The target was a globin domain-containing protein from Campylobacterales.

Target sequence: MNEETKAIIKSTAPIIKEHGEAITTAMYKRMFEKYPEAKELFKNAEPDQYKKLANMVYAYAANIDNLDALQSGIDKVAHIHVNVNILPEHYPWVGESLIGAIKEVLGEAATPEILNAWEEAYDFLAKVFIAREEEIYAEQ

Starting nanobody, numbered sequentially along the chain: QLQLQESGPGLVKPSETLSLTCTVSGGSIDSVFYAFGWIRQPPGKGLEWIGHIHLGRPPKYNPSLENRVTISVDTSKNQFSLKLSSVTAADTAVYYCARYRIVGGSPGELTVRGQGTLVTVSS

Predicted complex (target, then binder):
Amino acid sequence: MNEETKAIIKSTAPIIKEHGEAITTAMYKRMFEKYPEAKELFKNAEPDQYKKLANMVYAYAANIDNLDALQSGIDKVAHIHVNVNILPEHYPWVGESLIGAIKEVLGEAATPEILNAWEEAYDFLAKVFIAREEEIYAEQ
Amino acid sequence: QLQLQESGPGLVKPSETLSLTCTVSGGSIDSVFYAFGWIRQPPGKGLEWIGHIHLGRPPKYNPSLENRVTISVDTSKNQFSLKLSSVTAADTAVYYCARYRIVGGSPGELTVRGQGTLVTVSS
Repeated sequence: MNEETKAIIKSTAPIIKEHGEAITTAMYKRMFEKYPEAKELFKNAEPDQYKKLANMVYAYAANIDNLDALQSGIDKVAHIHVNVNILPEHYPWVGESLIGAIKEVLGEAATPEILNAWEEAYDFLAKVFIAREEEIYAEQ
Repeated sequence: QLQLQESGPGLVKPSETLSLTCTVSGGSIDSVFYAFGWIRQPPGKGLEWIGHIHLGRPPKYNPSLENRVTISVDTSKNQFSLKLSSVTAADTAVYYCARYRIVGGSPGELTVRGQGTLVTVSS
């Protein structure tokens, strides 16, 4: 990611954190409406699952310049994803739903520039997770 | 800025396989929000969608070509390819690689197009 994209992510991180639970709630609603098969992946989710996802979005944004600080968290989440059979094809479901949720919750504050920056951030993160999950799957 | 560049032979003999490669620069071929694929324009005609591939999914092809077309990805080289078998003169066209925004699981707007490469099918 270039420096302009990183700057947009860092400048928008506070508002994402403030609305994190609303964003993830909207994301799950959008995803289950468009991709009903995704409900199976979350059938055993705990009541605080939306808060945990919101915290991950915040952590990514707060640490965009130093993803090494997130390596242990990424590894733990990747193992959880493998245990519930997350596959690369699921990341587009989440990504489309997340960007739509940010736009919905932030309204006019979610300019095209902000949305494009978060798309780039999600693409980068998705590739990191997919790569780690593929390694874990190969060890089984 | 993402760029697409076609490469491959410009002349293919009838009944053989047309083979092209698209090199992606300034961005990743592994994309949640974009599909990558091929379109072509025969002389004097409009653009024809050939097929596309999107992260973690089997390729999707134009039904009129699906029995002859294969699209594949090499993520280590940031490249994707087209193979079109059993070509005839009707397959002579300018071939473009393309990137599409994904909407509802399907390709939407064409967002980037390569410069194109003419492939002539001739003996």

All structures and outcomes here were computed, with each verdict resting on a predicted interface and none on an experiment.

S31N+V32M is best thought of as a downgrade to predicted binding. In the starting binder's CDR1, S31 and the V32 backbone hydrogen-bonded to target D123, while V32 rested against target Y91, P92, Y122 and D123. The variant could not be placed reliably, so its contacts were unknown and neither substitution could be singled out. The starting design remained the incumbent.

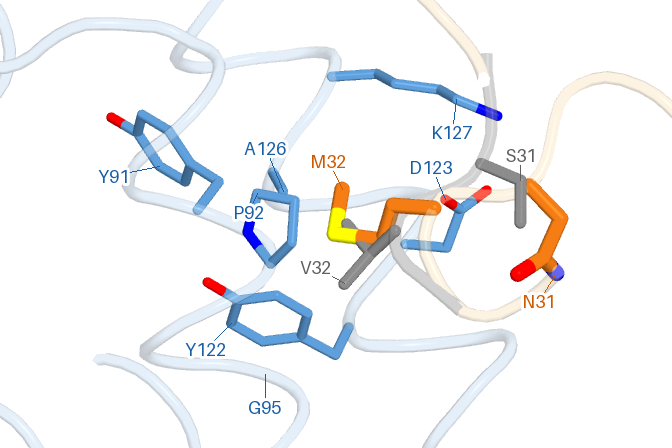
S31N+V32M near target Y91, P92, Y122 and D123, with old side chains in gray, new ones in orange and target residues in blue. These views use one predicted model apiece and draw its polar contacts as dashes; the text counts only contacts that most of the models share.

When introduced into this binder, F33E severely impaired predicted binding. Binder F33 had lain against target G95, I99, E119, Y122 and D123, whereas the glutamate variant had no trustworthy placement. The likely cost was twofold: a large nonpolar ring was lost, and a negative charge arrived at a position facing two acidic residues.

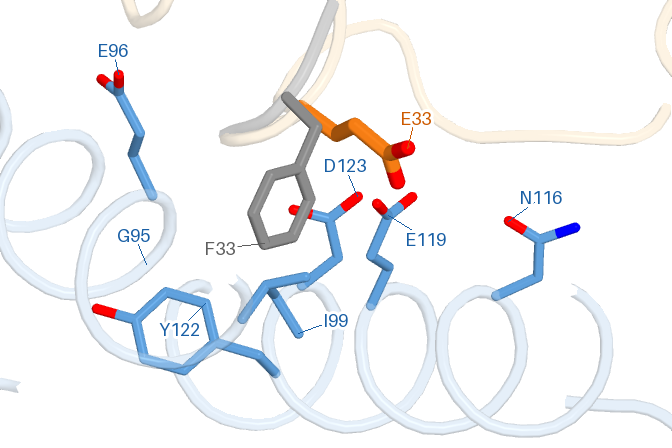
F33E laid onto the earlier pose, among target G95, I99, E119, Y122 and D123.

Taken as a pair, L55Y+G105I appeared to disfavor binding in the prediction. The binder shifted, and Y55 in CDR2 met target K127 and I130, where leucine had met P92 and I130. In CDR3, position 105 traded glancing contacts with target Y35 and E96 for equally faint ones with E89 and W93. Binder D30 gained a salt bridge to target K127, but binder V32 left target P92 and Y122. The added bulk may have forced a poorer fit.

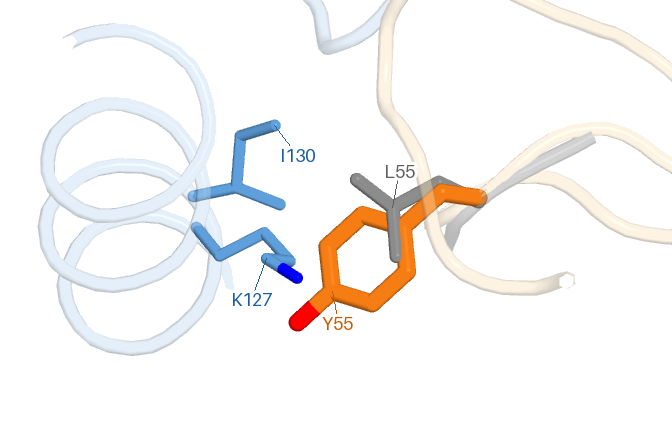
L55Y beside target K127 and I130, with the old binder laid onto the new pose.

The binder was modified through F33M+R101E+V103I, and its predicted affinity fell sharply. This removed the ring at position 33, reversed the charge that had paired binder R101 with target E119, and enlarged a CDR3 residue that only grazed target E96. No dependable complex emerged. Ring loss and charge repulsion were both plausible causes, but they could not be separated.

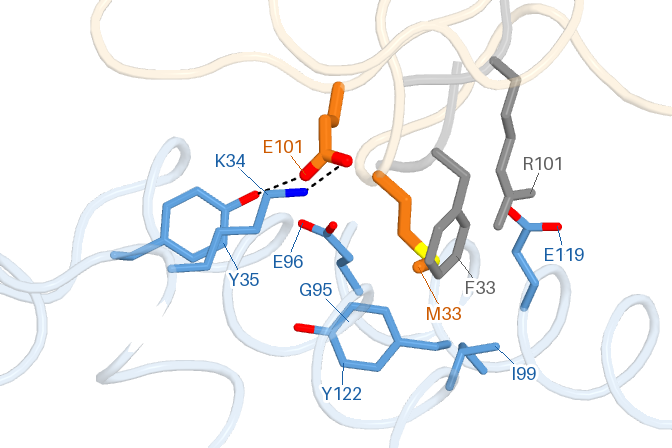
F33M and R101E with target G95, E96, I99, E119 and Y122.

The G105F variant was predicted to lose affinity. Glycine had only skimmed target Y35 and E96, while phenylalanine lay against target E89 and W93. These added contacts did not explain the loss. Since both variants with a larger residue here fared worse, CDR3 may have depended on glycine's small size or backbone freedom.

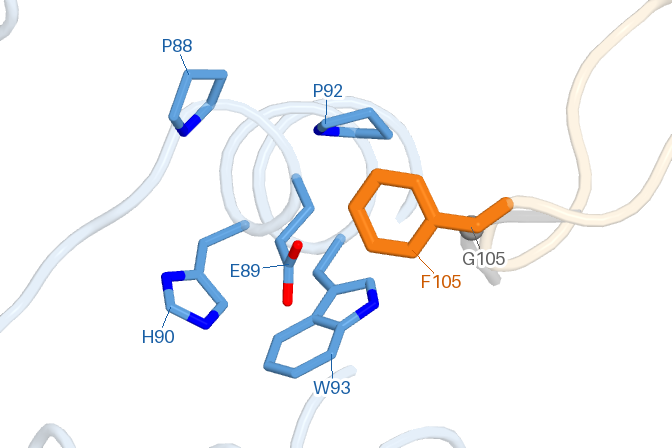
G105F beside target E89 and W93, with the old binder laid onto the new pose.

After F33W, the binder showed a predicted gain in affinity over the incumbent. Tryptophan kept all of phenylalanine's partners, reached target E96 and hydrogen-bonded to the backbone of target E119. Elsewhere, binder L55 met target P88, and binder S28 lost its hydrogen bond to target K127. The indole probably suited this site by combining a broader aromatic face with an NH donor, which phenylalanine lacks. This variant became the incumbent.

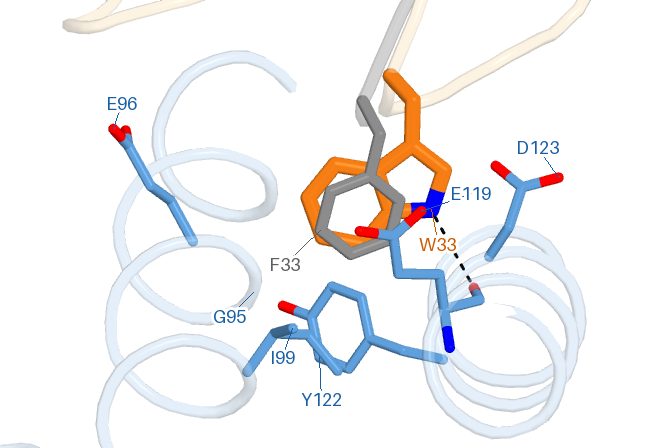
F33W among target G95, E96, I99, E119, Y122 and D123.

D30Y+W33I amounted to a large downgrade to predicted binding. Binder Y30 retained the backbone hydrogen bond to target K127 and also leaned on that residue. Binder I33 still touched target E119, Y122 and D123, but gave up G95, E96, I99 and the bond to the E119 backbone. New CDR1 hydrogen bonds did not compensate, perhaps because the smaller, branched side chain left the tryptophan site underfilled.

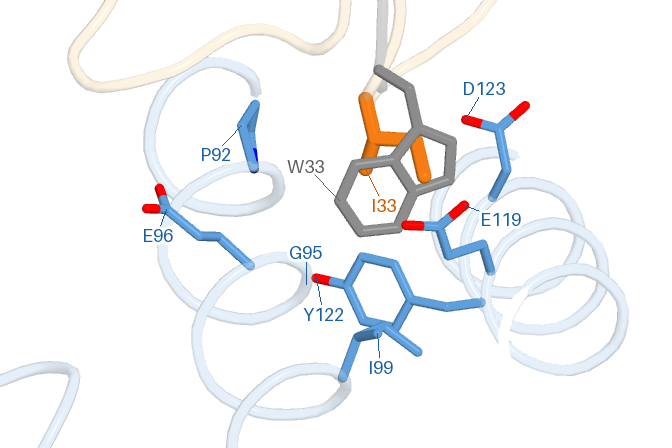
W33I among target G95, E96, I99, E119, Y122 and D123.

When introduced together, S31T+H54Y+G104P improved predicted binding. Binder T31 turned a faint contact with target D123 into a hydrogen bond. Where histidine had hardly reached target P92, binder Y54 covered target P88, E89 and P92 and hydrogen-bonded to the P88 backbone. Binder P104 exchanged glycine's backbone bonds to target Y35 and E96 for packing against Y35, E37 and W93, possibly stiffening CDR3 too. Binder W33 lost touch with target E96 and I99. The credit could not be divided, and all three substitutions were carried forward.

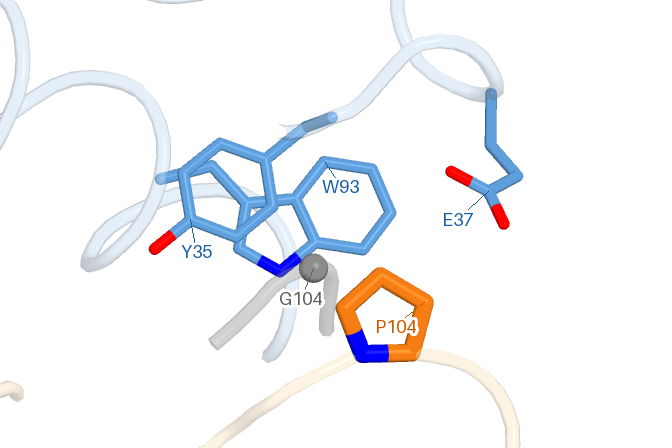
G104P beside target Y35, E37 and W93, with the old binder laid onto the new pose.

Taken on its own, Y54R appeared to disfavor modelled binding. Arginine kept contact with target E89 but formed no salt bridge, and it lost target P88, P92 and the backbone hydrogen bond. A flat ring probably matched these prolines better than a flexible, charged chain did, even with an acidic residue nearby.

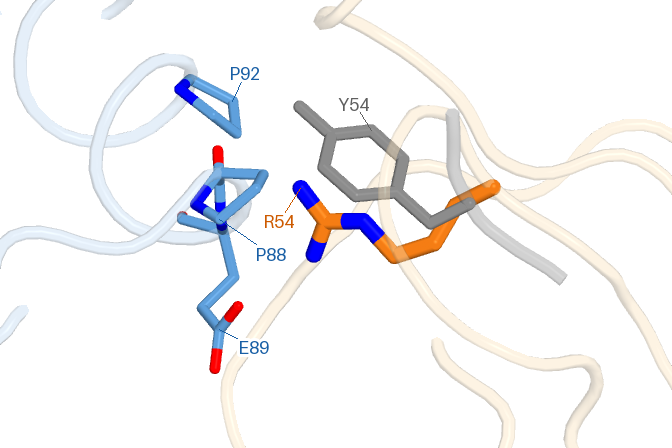
Y54R beside target P88, E89 and P92.

With F36W+I102M, the binder's predicted affinity rose. Binder position 36 had no persistent target contact before or after, and M102 in CDR3 lay against target E89 and P92 just as isoleucine had. The new contact was between binder V103 and target Y35. Methionine's flexibility or an internal effect of W36 might have settled the loop, but the contacts did not establish a cause. Both substitutions entered the incumbent.

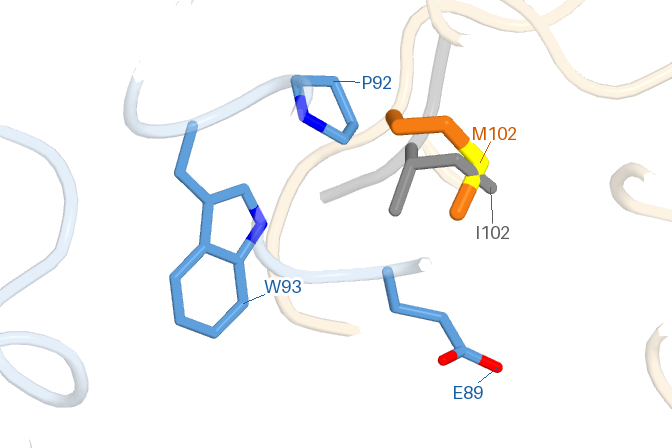
I102M beside target E89, P92 and W93.

The M102P variant lost computed affinity. Proline held on to target P92 but not E89. Further along the loop, binder V103 lost target Y35, and binder P104 moved from target Y35 and E37 to E89. New salt bridges, from binder K60 to target E89 and binder E109 to target K34, did not rescue it. Proline's restricted backbone probably bent CDR3 out of its better arrangement.

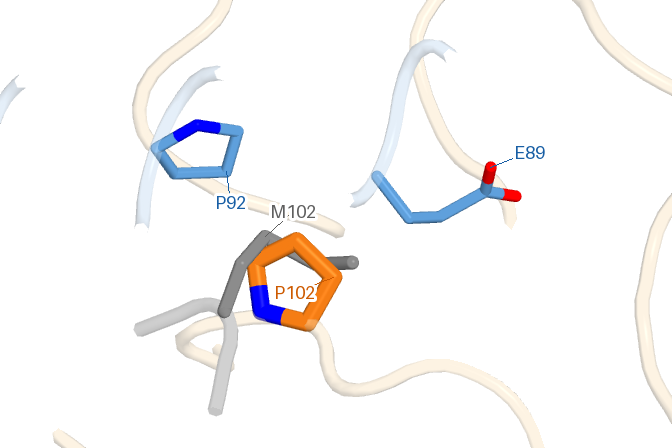
M102P beside target E89 and P92.

After D30Y+L55F+R101G, the binder showed a predicted loss in affinity relative to the incumbent. Binder Y30 kept the backbone hydrogen bond to target K127 but replaced aspartate's salt bridge with packing. Binder F55 settled against target K127 and I130, where leucine had only brushed I130, and binder G101 lost arginine's light contact with target E96. The missing salt bridge was one possible cause, though any of the three substitutions could have contributed.

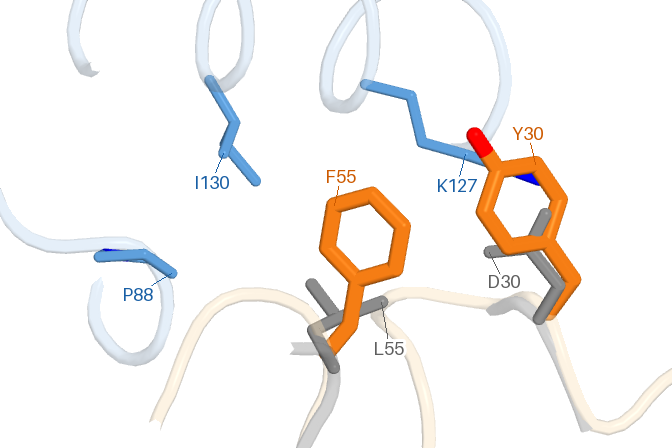
D30Y and L55F with target P88, K127 and I130.

W33F+M102P is best regarded as a major downgrade to predicted binding. Phenylalanine touched the same target residues as tryptophan but could not hydrogen-bond to the target E119 backbone. Binder P102 again lost target E89, and binder V103 lost target Y35. The drop exceeded that of M102P alone, suggesting that the indole still mattered in this background.

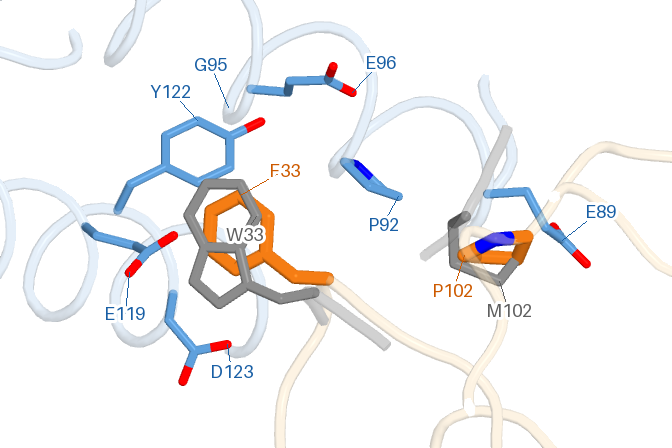
W33F+M102P with target E89, P92, G95, E119, Y122 and D123.

When introduced into the incumbent, W33F+R101K impaired predicted binding. Binder F33 lost both the target E119 backbone bond and contact with target D123. Binder K101 formed a salt bridge with target E96 but also sat near the positive charge of target K34. Any benefit from the new ion pair was probably outweighed by that repulsion, the loss of the indole, or both.

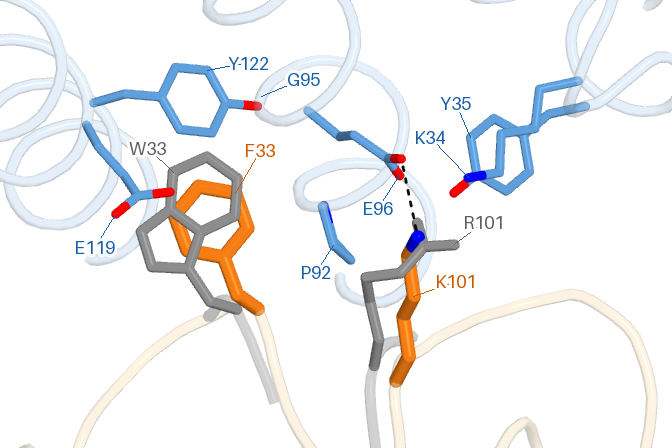
W33F+R101K with target K34, P92, G95, E96, E119 and Y122.

Taken together, T31K+R101A appeared to disfavor computed binding. Binder K31 replaced threonine's hydrogen bond to target D123 with a salt bridge, while binder A101 no longer reached target E96. Nearby, binder W33 lost target D123 and its bond to the E119 backbone, and binder V32 lost target Y122. The long lysine may have unsettled CDR1, although its effect could not be separated from the removal of arginine.

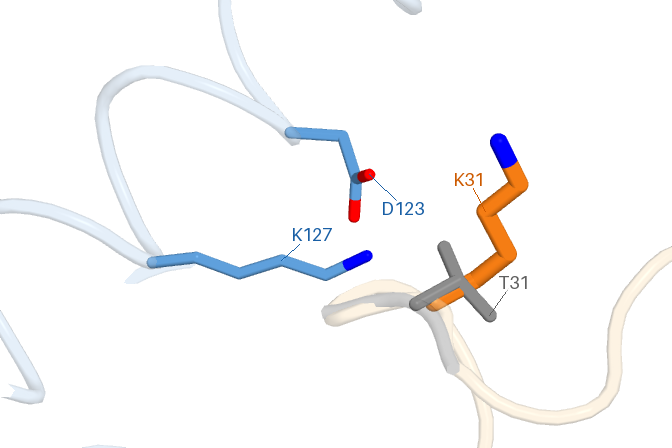
T31K beside target D123 and K127.

The binder was modified through G56N, and its predicted affinity held roughly steady. In CDR2, asparagine hydrogen-bonded to target E134, where glycine had made no lasting contact, and binder W33 exchanged target P92 for E96. A hydrogen bond at the rim of an interface often does little more than replace bonds to water, which may have been the case here. The incumbent kept G56.

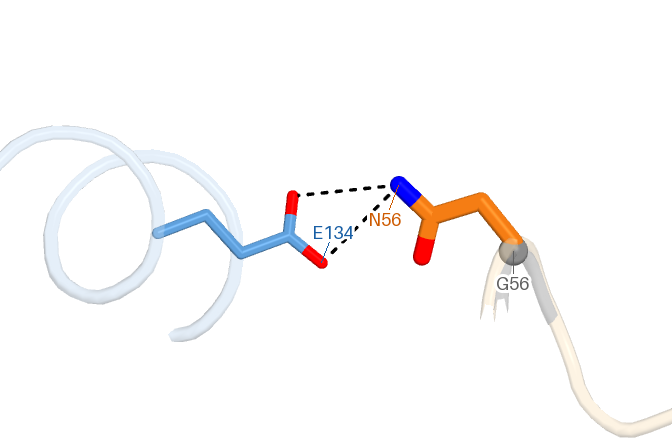
G56N beside target E134.

The Y54V variant was predicted to suffer a large loss of affinity. Valine made no sustained target contact, so the packing against target P88, E89 and P92 vanished along with the bond to the P88 backbone. Arginine, which still reached target E89, had cost less. Together these variants suggested that position 54 needed reach and was best served by tyrosine's ring and hydroxyl.

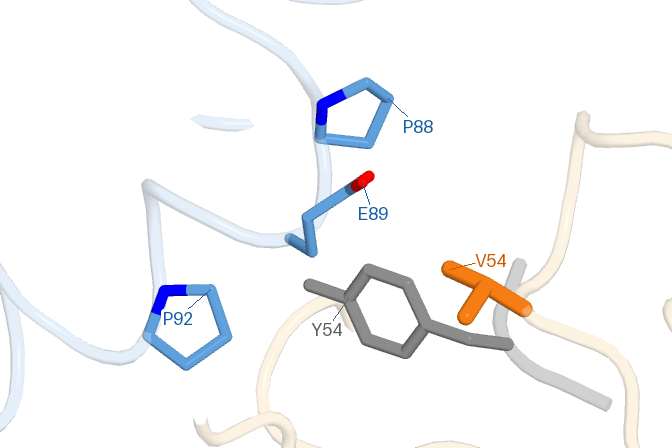
Y54V with target P88, E89 and P92.

After R101G, the binder showed a loss in predicted affinity relative to the incumbent. Only a marginal contact with target E96 disappeared, which hardly explained the result. Arginine may have offered longer-range attraction to an acidic surface, or glycine may have loosened CDR3. This also meant that the earlier loss with D30Y+L55F+R101G could not safely be blamed on position 30 or 55.

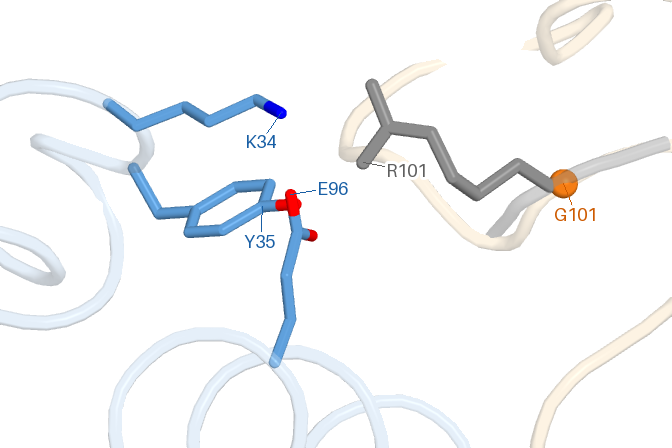
R101G with target K34, Y35 and E96.

The best design overall carried S31T+F33W+F36W+H54Y+I102M+G104P. It was predicted to bind far better than the starting nanobody, and its interface was modelled with confidence.

Final sequence: QLQLQESGPGLVKPSETLSLTCTVSGGSIDTVWYAWGWIRQPPGKGLEWIGHIYLGRPPKYNPSLENRVTISVDTSKNQFSLKLSSVTAADTAVYYCARYRMVPGSPGELTVRGQGTLVTVSS

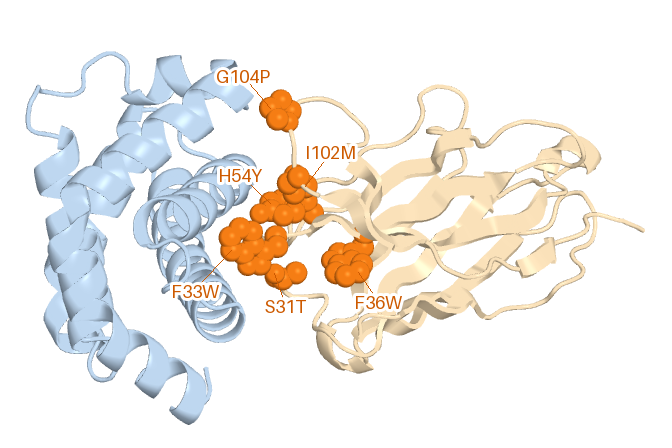
The whole final complex, with the target in pale blue, the binder in pale orange and side chains that differ from the start as orange spheres.

Above all, the predictions favored two aromatic binder residues that each combined broad packing with a hydrogen bond to the target backbone. W33 lay against target P92, G95, E119, Y122 and D123, and Y54 covered target P88, E89 and P92. Single substitutions supported both choices. Around them, the favored binder had an acidic D30 paired with target K127, a small polar T31 bonded to target D123, a compact nonpolar V32 against target Y122, D123 and A126, and a basic R57 paired with target E89, though none of these was tested alone.

In CDR3, the predictions favored arginine at 101, a nonpolar stretch at 102 to 104 and glycine at 105. Binder M102 met target E89 and P92, binder V103 met target Y35, and binder P104 met target Y35, E37 and W93. The benefits of M102 and P104, like those of T31 and W36, were seen only in combinations.

The predictions argued against an acidic or smaller residue at binder position 33, arginine or valine at 54, glycine at 101, proline at 102 and bulk at 105. Extra salt bridges did not rescue variants that weakened the tryptophan site or disturbed CDR3 packing, so the favored approach was to preserve those features before adding polar contacts at the edges.